Engineer: The target is a histidine kinase from Helcococcus, possibly a single domain of it: MGILFNKNEEVRTAVKNNFSTDKDYLIVSKYNSTSKSLLKMLISNLWGIYSSSRTFILYFNVDGIYIKEISTSMKSKFNYHSWSDIKNFKSDDKGNKAIISFNYLQKEHSYEVPFDNTKYLKDNKKRYYELNEKDFYM

The starting design is a 68-residue minibinder: NKLEKEYEDLIDDINEAIEHSIELIEENPDDPEVVAKALSHLKIDLILKKEVEATYEILKKAEEAAQQ

Folding the sequences together gives this model.
Amino acid sequence: MGILFNKNEEVRTAVKNNFSTDKDYLIVSKYNSTSKSLLKMLISNLWGIYSSSRTFILYFNVDGIYIKEISTSMKSKFNYHSWSDIKNFKSDDKGNKAIISFNYLQKEHSYEVPFDNTKYLKDNKKRYYELNEKDFYM
Amino acid sequence: NKLEKEYEDLIDDINEAIEHSIELIEENPDDPEVVAKALSHLKIDLILKKEVEATYEILKKAEEAAQQ
Repeated sequence: MGILFNKNEEVRTAVKNNFSTDKDYLIVSKYNSTSKSLLKMLISNLWGIYSSSRTFILYFNVDGIYIKEISTSMKSKFNYHSWSDIKNFKSDDKGNKAIISFNYLQKEHSYEVPFDNTKYLKDNKKRYYELNEKDFYM
Repeated sequence: NKLEKEYEDLIDDINEAIEHSIELIEENPDDPEVVAKALSHLKIDLILKKEVEATYEILKKAEEAAQQ
């Protein structure tokens, strides 16, 4: 029960330690878009469970997007993705969540931003709309 | 080919997860909790990769048969 508050604070601390701010980040999971592909349909339950278990921090600034996978360990690195190497950036507000997608060096990245205001995901919706107002620093 | 492109994209995502698990071990070799968690996730990644590969081969064979 108390671990949910600790998890949210661990994320905030990680962002603050790496970027000297506690703003401009989102807690997200890997998103698997719906498709008419038989391959995706046949593996979709396995892939859906697998993808939703992978959790990341996306940090945005004028230079690009820094991505840290936190599902396995908080000791992972923030990996830098320059805006100059990002194509087709899109943000789609679904109401109860948002979908962020882009291509980095021709590889598709797709993430779900949950707007559930649980203690673990507190303020994710607020941070999303503040970033969206700035066009995610693009 | 649409089936092949989607297969490659899924495999690329799994390989990225594998690389992440390996990086965690390489950067934290003296942290047994990190190593254990990374190895556990690596096992899951490899299982899923084999399932995707097997499913792709079945679909590829079915697609070829339907064209003859």

Analyst: Everything said here about structure and binding comes from computational prediction, not measurement.

Engineer: What does D12Q/L24M do in the binder's first helix?

Analyst: Predicted affinity stays about level, so the starting sequence remains the best design so far. Position 12 only grazes the target's Lys107 as either Asp or Gln. Leu24 rests against the target's Thr72, Ser73 and Ser76, and Met keeps Thr72 and Ser76. The target's Tyr50 gains hydrogen bonds from binder Asp13 but loses one from Asp45, so gains and losses may cancel.

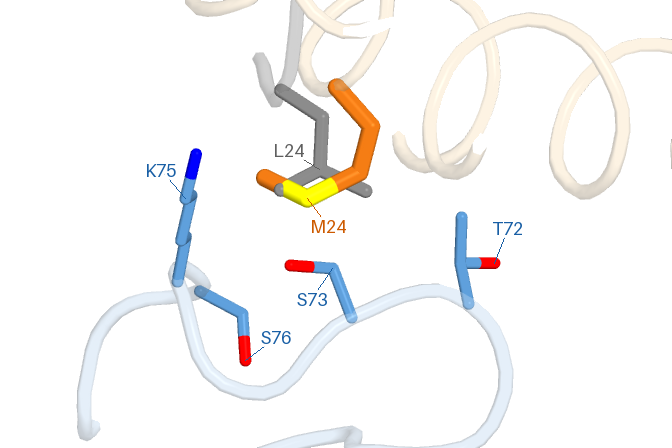
L24M beside target Thr72, Ser73, Lys75 and Ser76, with the old side chain gray, the new one orange and the target's residues blue. The close-ups each come from a single predicted structure, whose polar contacts are dashed; the text goes by what most predictions agree on, which may be fewer bonds.

Engineer: And Y7M/L24F?

Analyst: The modelled interface deteriorates sharply, and the binder has no reliable placement. Its Tyr7 lay against the target's Leu39. Met removes that ring, while Phe adds a rigid one beside the target's Thr72 loop. Either could spoil the fit.

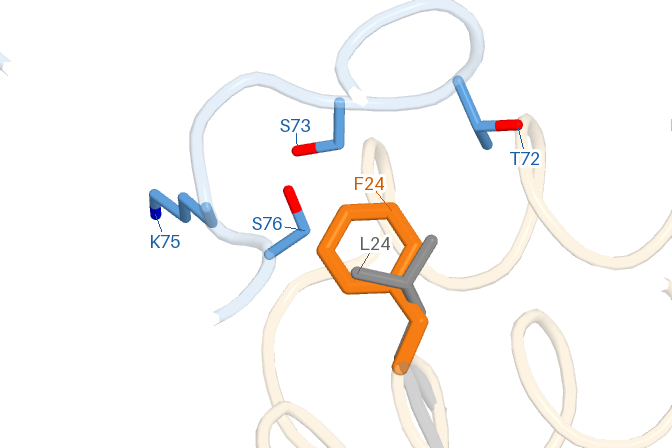
L24F, overlaid on the earlier design's pose, near target Thr72, Ser73 and Ser76.

Engineer: How does E16K/D45E fare?

Analyst: It is predicted to bind far more weakly, in no dependable orientation. Binder Glu16 formed a salt bridge with the target's Lys107, so Lys would turn attraction into repulsion. In the second helix, lengthening Asp45 could also upset its hydrogen bond to the target's Tyr50.

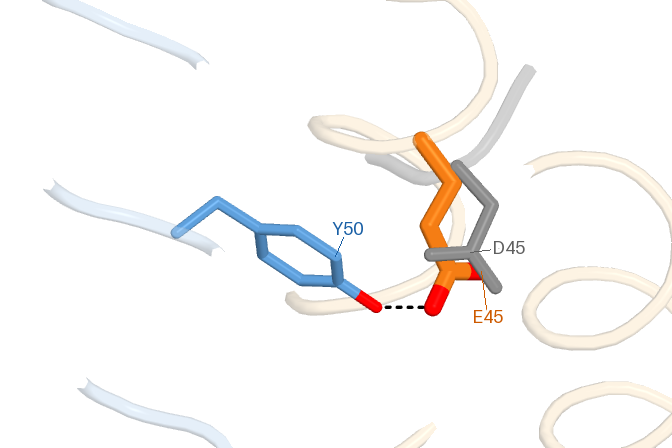
D45E next to target Tyr50.

Engineer: What about Y56W/L59Y, late in the second helix?

Analyst: Predicted affinity falls. Binder Leu59 nestled among the target's Leu38, Leu39 and Leu42, and Tyr56 brushed Leu39. Neither replacement keeps a consistent contact, which suggests this leucine patch suits an aliphatic partner better than larger aromatics.

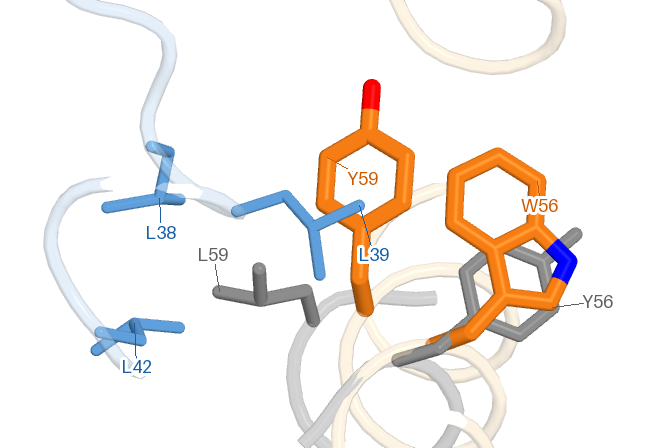
L59Y and Y56W by target Leu38, Leu39 and Leu42.

Engineer: What happens with D13E/H20D/L24I?

Analyst: The modelled interface deteriorates badly, leaving the binder's position uncertain. Its Asp13 paired with the target's Lys107, and His20 leaned on the target's Glu69. Asp20 would bring like charges together, and the branching of Ile24 may fit the target's loop poorly, but the effects can't be separated.

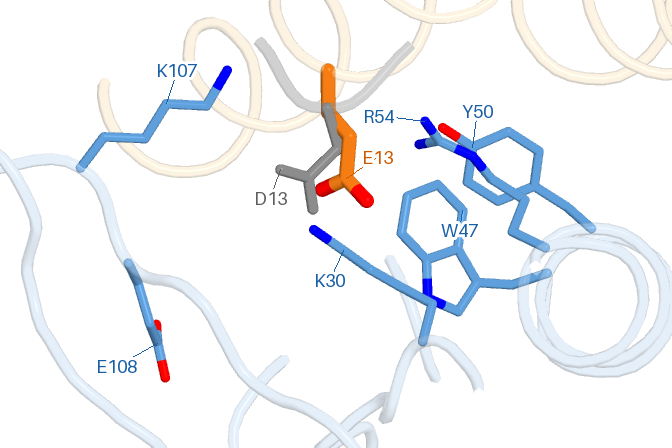
D13E among target Lys30, Trp47, Tyr50, Arg54 and Lys107.

Engineer: And L10F/A17V/L24F?

Analyst: Predicted affinity drops steeply, and no convincing arrangement emerges. Binder Leu10 fitted against the target's Leu39, Lys40 and Trp47, while Ala17 skimmed its Tyr50 and Arg54. All three substitutions add bulk to one helix face, so crowding is plausible.

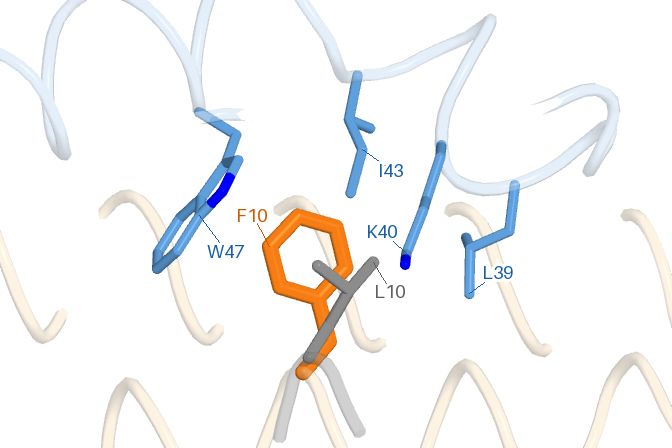
L10F near target Leu39, Lys40, Ile43 and Trp47.

Engineer: What comes of E6D/D45V?

Analyst: The modelled interface improves, making this the best design so far. Binder Asp6 keeps the hydrogen bond Glu6 made to the target's Ser37. Val45 gives up the hydrogen bond to the target's Tyr50 but still lies against it, and a nonpolar group may be easier to bury there than a charge. Binder Glu51 also gains contact with the target's Ile43 and the Ser44 backbone. Neither substitution can take sole credit.

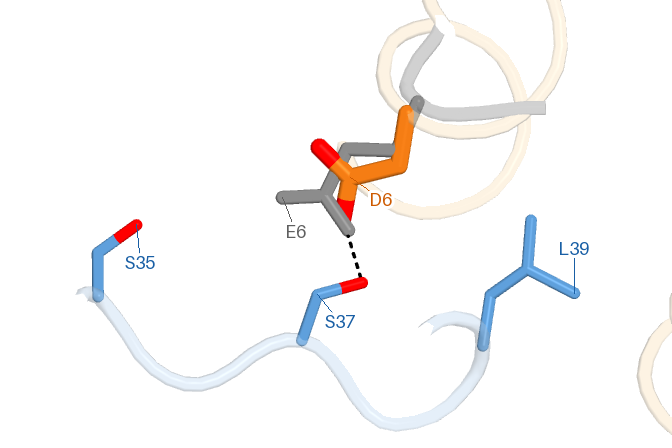
E6D beside target Ser35, Ser37 and Leu39.

Engineer: With those kept, what does V34M/L48R do?

Analyst: That design is predicted to bind much more weakly, without a trustworthy position. Binder Val34 touched the target's Lys75, and Leu48 sat against its Leu46, Trp47 and Tyr50. Arg would push a long, charged chain into that hydrophobic patch, a likely cost, though Met34 may contribute.

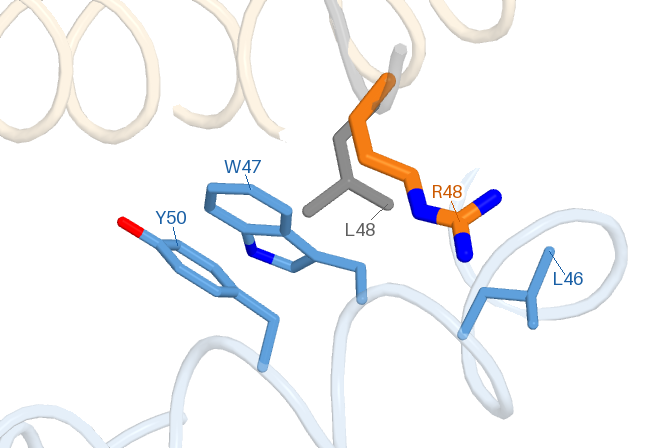
L48R by target Leu46, Trp47 and Tyr50.

Engineer: How about L3A/E16Q/A38R?

Analyst: Predicted affinity falls a long way, and the binding geometry is unresolved. Binder Leu3 and Ala38 made only glancing contacts, but Glu16 had salt bridges with the target's Arg54 and Lys107, which neutral Gln cannot form. Arg38 might also crowd the target's Thr72.

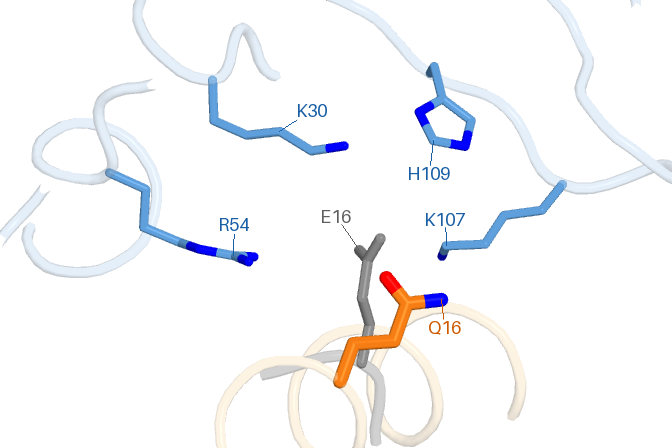
E16Q near target Lys30, Arg54 and Lys107.

Engineer: And D6Y/L24N?

Analyst: The modelled interface deteriorates severely, with no clear placement. Tyr is probably too large to reproduce the hydrogen bond from binder Asp6 to the target's Ser37. Asn24, though close to Leu in size, offers a polar amide where a nonpolar surface met the target's loop.

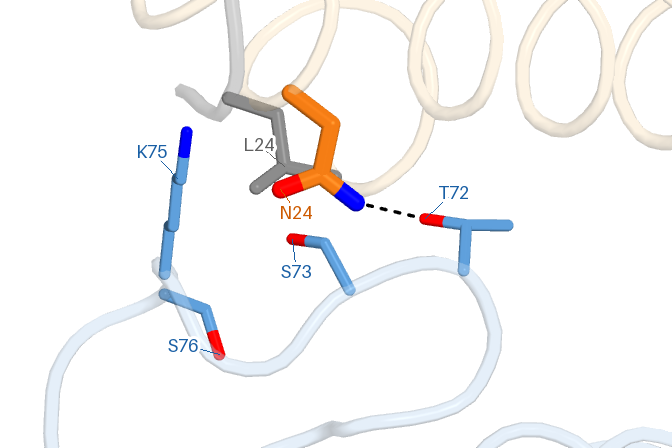
L24N facing target Thr72, Ser73 and Ser76.

Engineer: What does D12S/D13E/S21N give?

Analyst: Predicted affinity rises, and this becomes the best design so far. Binder Ser12 hydrogen-bonds to the target's Lys107, which Asp12 only grazed. Glu13 stays against the target's Trp47 and trades Asp13's salt bridges with Lys30 and Lys107 for a hydrogen bond to Ser51. Asn21 reaches the target's Thr72, where Ser21 had no regular partner, and binder His41 bonds to Thr72 too. These hydrogen bonds may together outweigh the lost charge pairs. D13E also appeared in a much weaker design, so its companions seem to matter.

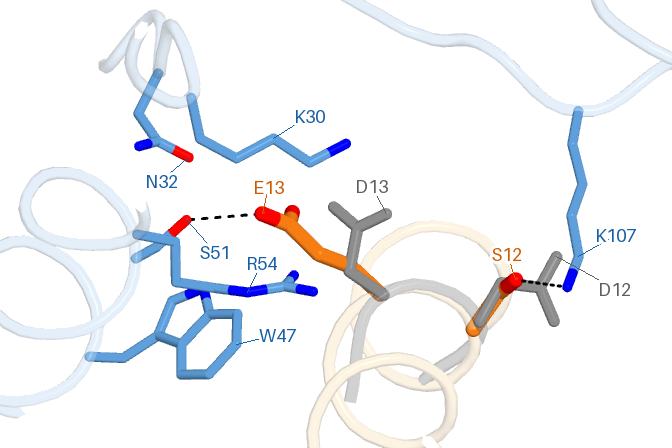
D13E and D12S with target Lys30, Trp47, Ser51 and Lys107.

Engineer: Building on that, what about A17L/E27S?

Analyst: It is predicted to bind far more weakly. Binder Leu17 presses on the target's Tyr50 and Arg54, which Ala only skimmed, but Ser27 loses Glu27's salt bridge to the target's Lys77. Contacts from binder Tyr7, Asn21 and Glu51 also vanish, so the larger side chain may be shifting the binder.

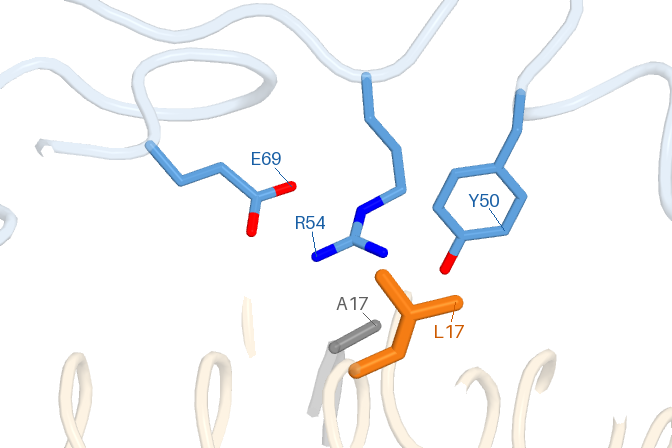
A17L near target Tyr50, Arg54 and Glu69.

Engineer: And E13M/E23S/A38F?

Analyst: Predicted affinity plunges, and the binder can't be placed with confidence. Met13 cannot match Glu13's hydrogen bond to the target's Ser51, and Ser23 gives up a salt bridge with the target's Lys77. Phe38 adds bulk near the target's Thr72. Any of these could be responsible.

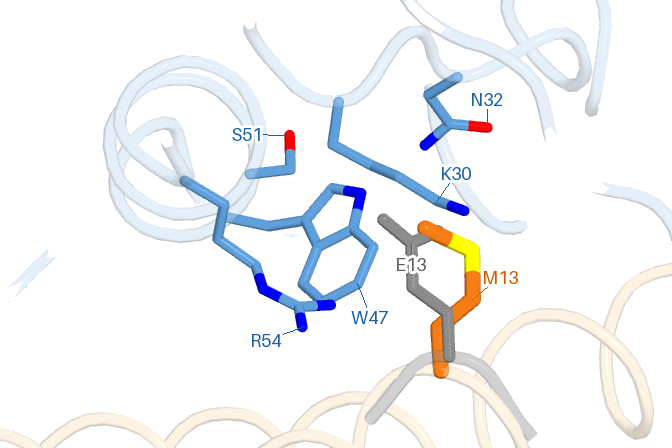
E13M beside target Trp47, Ser51 and Arg54.

Engineer: What is the effect of Y7E/H20S?

Analyst: The modelled interface deteriorates. Binder Glu7 abandons Tyr7's contact with the target's Leu39, while Ser20 hydrogen-bonds to the target's Glu69 in place of His20's packing. New salt bridges form, but binder Glu13 leaves the target's Trp47, and Ser12 and Glu16 lose their bonds to its Lys107. The new polar contacts apparently don't compensate.

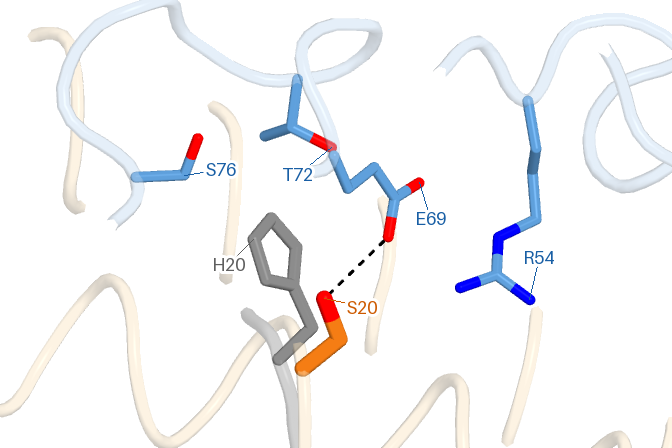
H20S near target Arg54, Glu69 and Thr72.

Engineer: How does E16H/L24M turn out?

Analyst: Predicted affinity falls sharply. Binder His16 still touches the target's Lys107 but lacks Glu16's salt bridge, and Ser12's hydrogen bond there goes too. Met24 stays on the target's loop, exchanging Ser73 for Lys75. L24M was tolerated earlier, so the lost charge is the likelier cause, although the background differed.

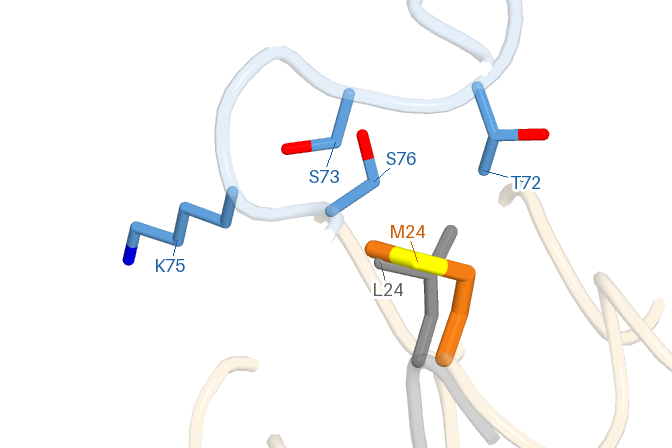
L24M against target Thr72, Lys75 and Ser76.

Engineer: And D6S/H20K?

Analyst: This design is predicted to bind much more weakly. Binder Ser6 hydrogen-bonds to the target's Ser37, which Asp6 now only grazes. But Lys20 merely brushes the target's Arg54, Glu69 and Asn79, where His20 rested on Glu69, and hydrogen bonds from binder Ser12 and His41 disappear. The ring's shape may matter more than an opposite charge.

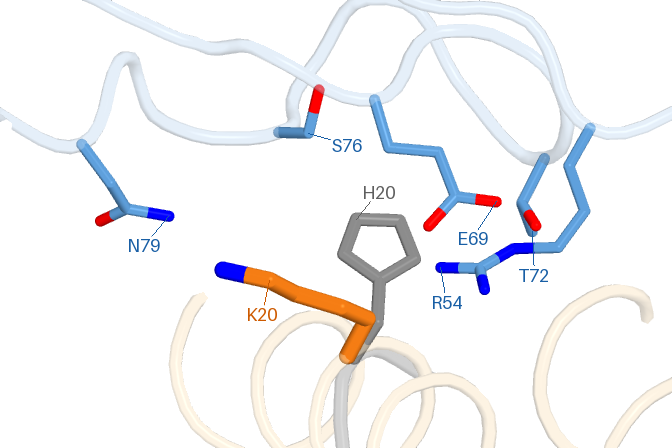
H20K by target Arg54, Glu69 and Asn79.

Engineer: What about I14L/L24Y/E27D?

Analyst: The modelled interface deteriorates greatly, and no reliable complex forms. Leu14 reshapes the binder's contact with the target's Trp47, Tyr24 puts a large ring at the Thr72 loop, and the shorter Asp27 may not reach the target's Lys77. Their shares of the loss are unknown.

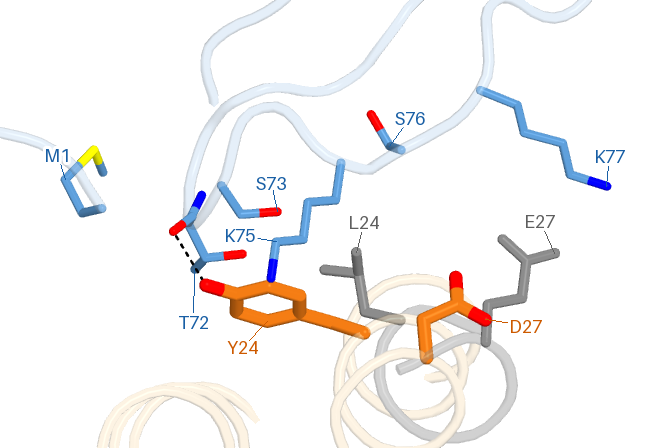
L24Y and E27D near target Thr72, Ser76 and Lys77.

Engineer: And L48A/T55V?

Analyst: It is predicted to bind more tightly and becomes the best design so far. Binder Ala48 still meets the target's Leu46 and Trp47. Val55 keeps Thr55's contacts with the target's Leu39 and Ile43, with a methyl replacing the hydroxyl, which should suit those nonpolar partners. Binder Ala17 gains contact with Trp47 and Asn21 bonds to Tyr50, though Glu13 and His41 each lose a hydrogen bond. Smaller Ala48 may let the helices settle closer, but neither substitution appears alone.

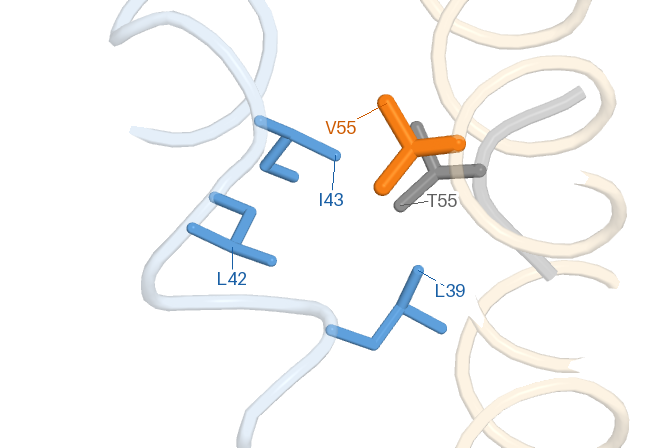
T55V beside target Leu39, Leu42 and Ile43.

Engineer: Which design is best overall?

Analyst: That last one, carrying E6D/D12S/D13E/S21N/D45V/L48A/T55V. Its predicted affinity is far above the start's, and its interface is modelled with confidence: NKLEKDYEDLISEINEAIEHNIELIEENPDDPEVVAKALSHLKIVLIAKKEVEAVYEILKKAEEAAQQ

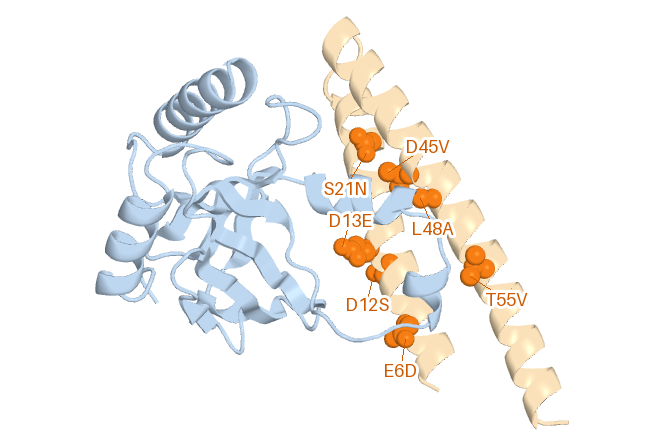
The final complex, with the target pale blue, the binder pale orange and side chains that differ from the start as orange spheres.

Engineer: What does this target want from a binder?

Analyst: The predictions favor nonpolar coverage of the target's Leu38, Leu39, Leu42, Ile43, Leu46, Trp47 and Tyr50. The binder supplies Tyr7, Leu10, Ile14 and Leu59, with compact Ala17, Val45, Ala48 and Val55. Around that core, they favor binder Glu16 and Glu27 facing the target's Lys107 and Lys77, His20 against Glu69, and Leu24 on the Thr72 loop. Hydrogen-bonding groups complete the fit, with binder Asp6 at the target's Ser37, Glu51 at Ser44, Asn21 at Tyr50 and Thr72, and His41 at Thr72.

They disfavor aromatics at binder positions 10, 24 and 59, extra bulk at 17 and 38, charges at 7 and 48, replacing His20, and removing the negative charge at 16 or 27. Substitutions always came in groups, so each preference is an inference.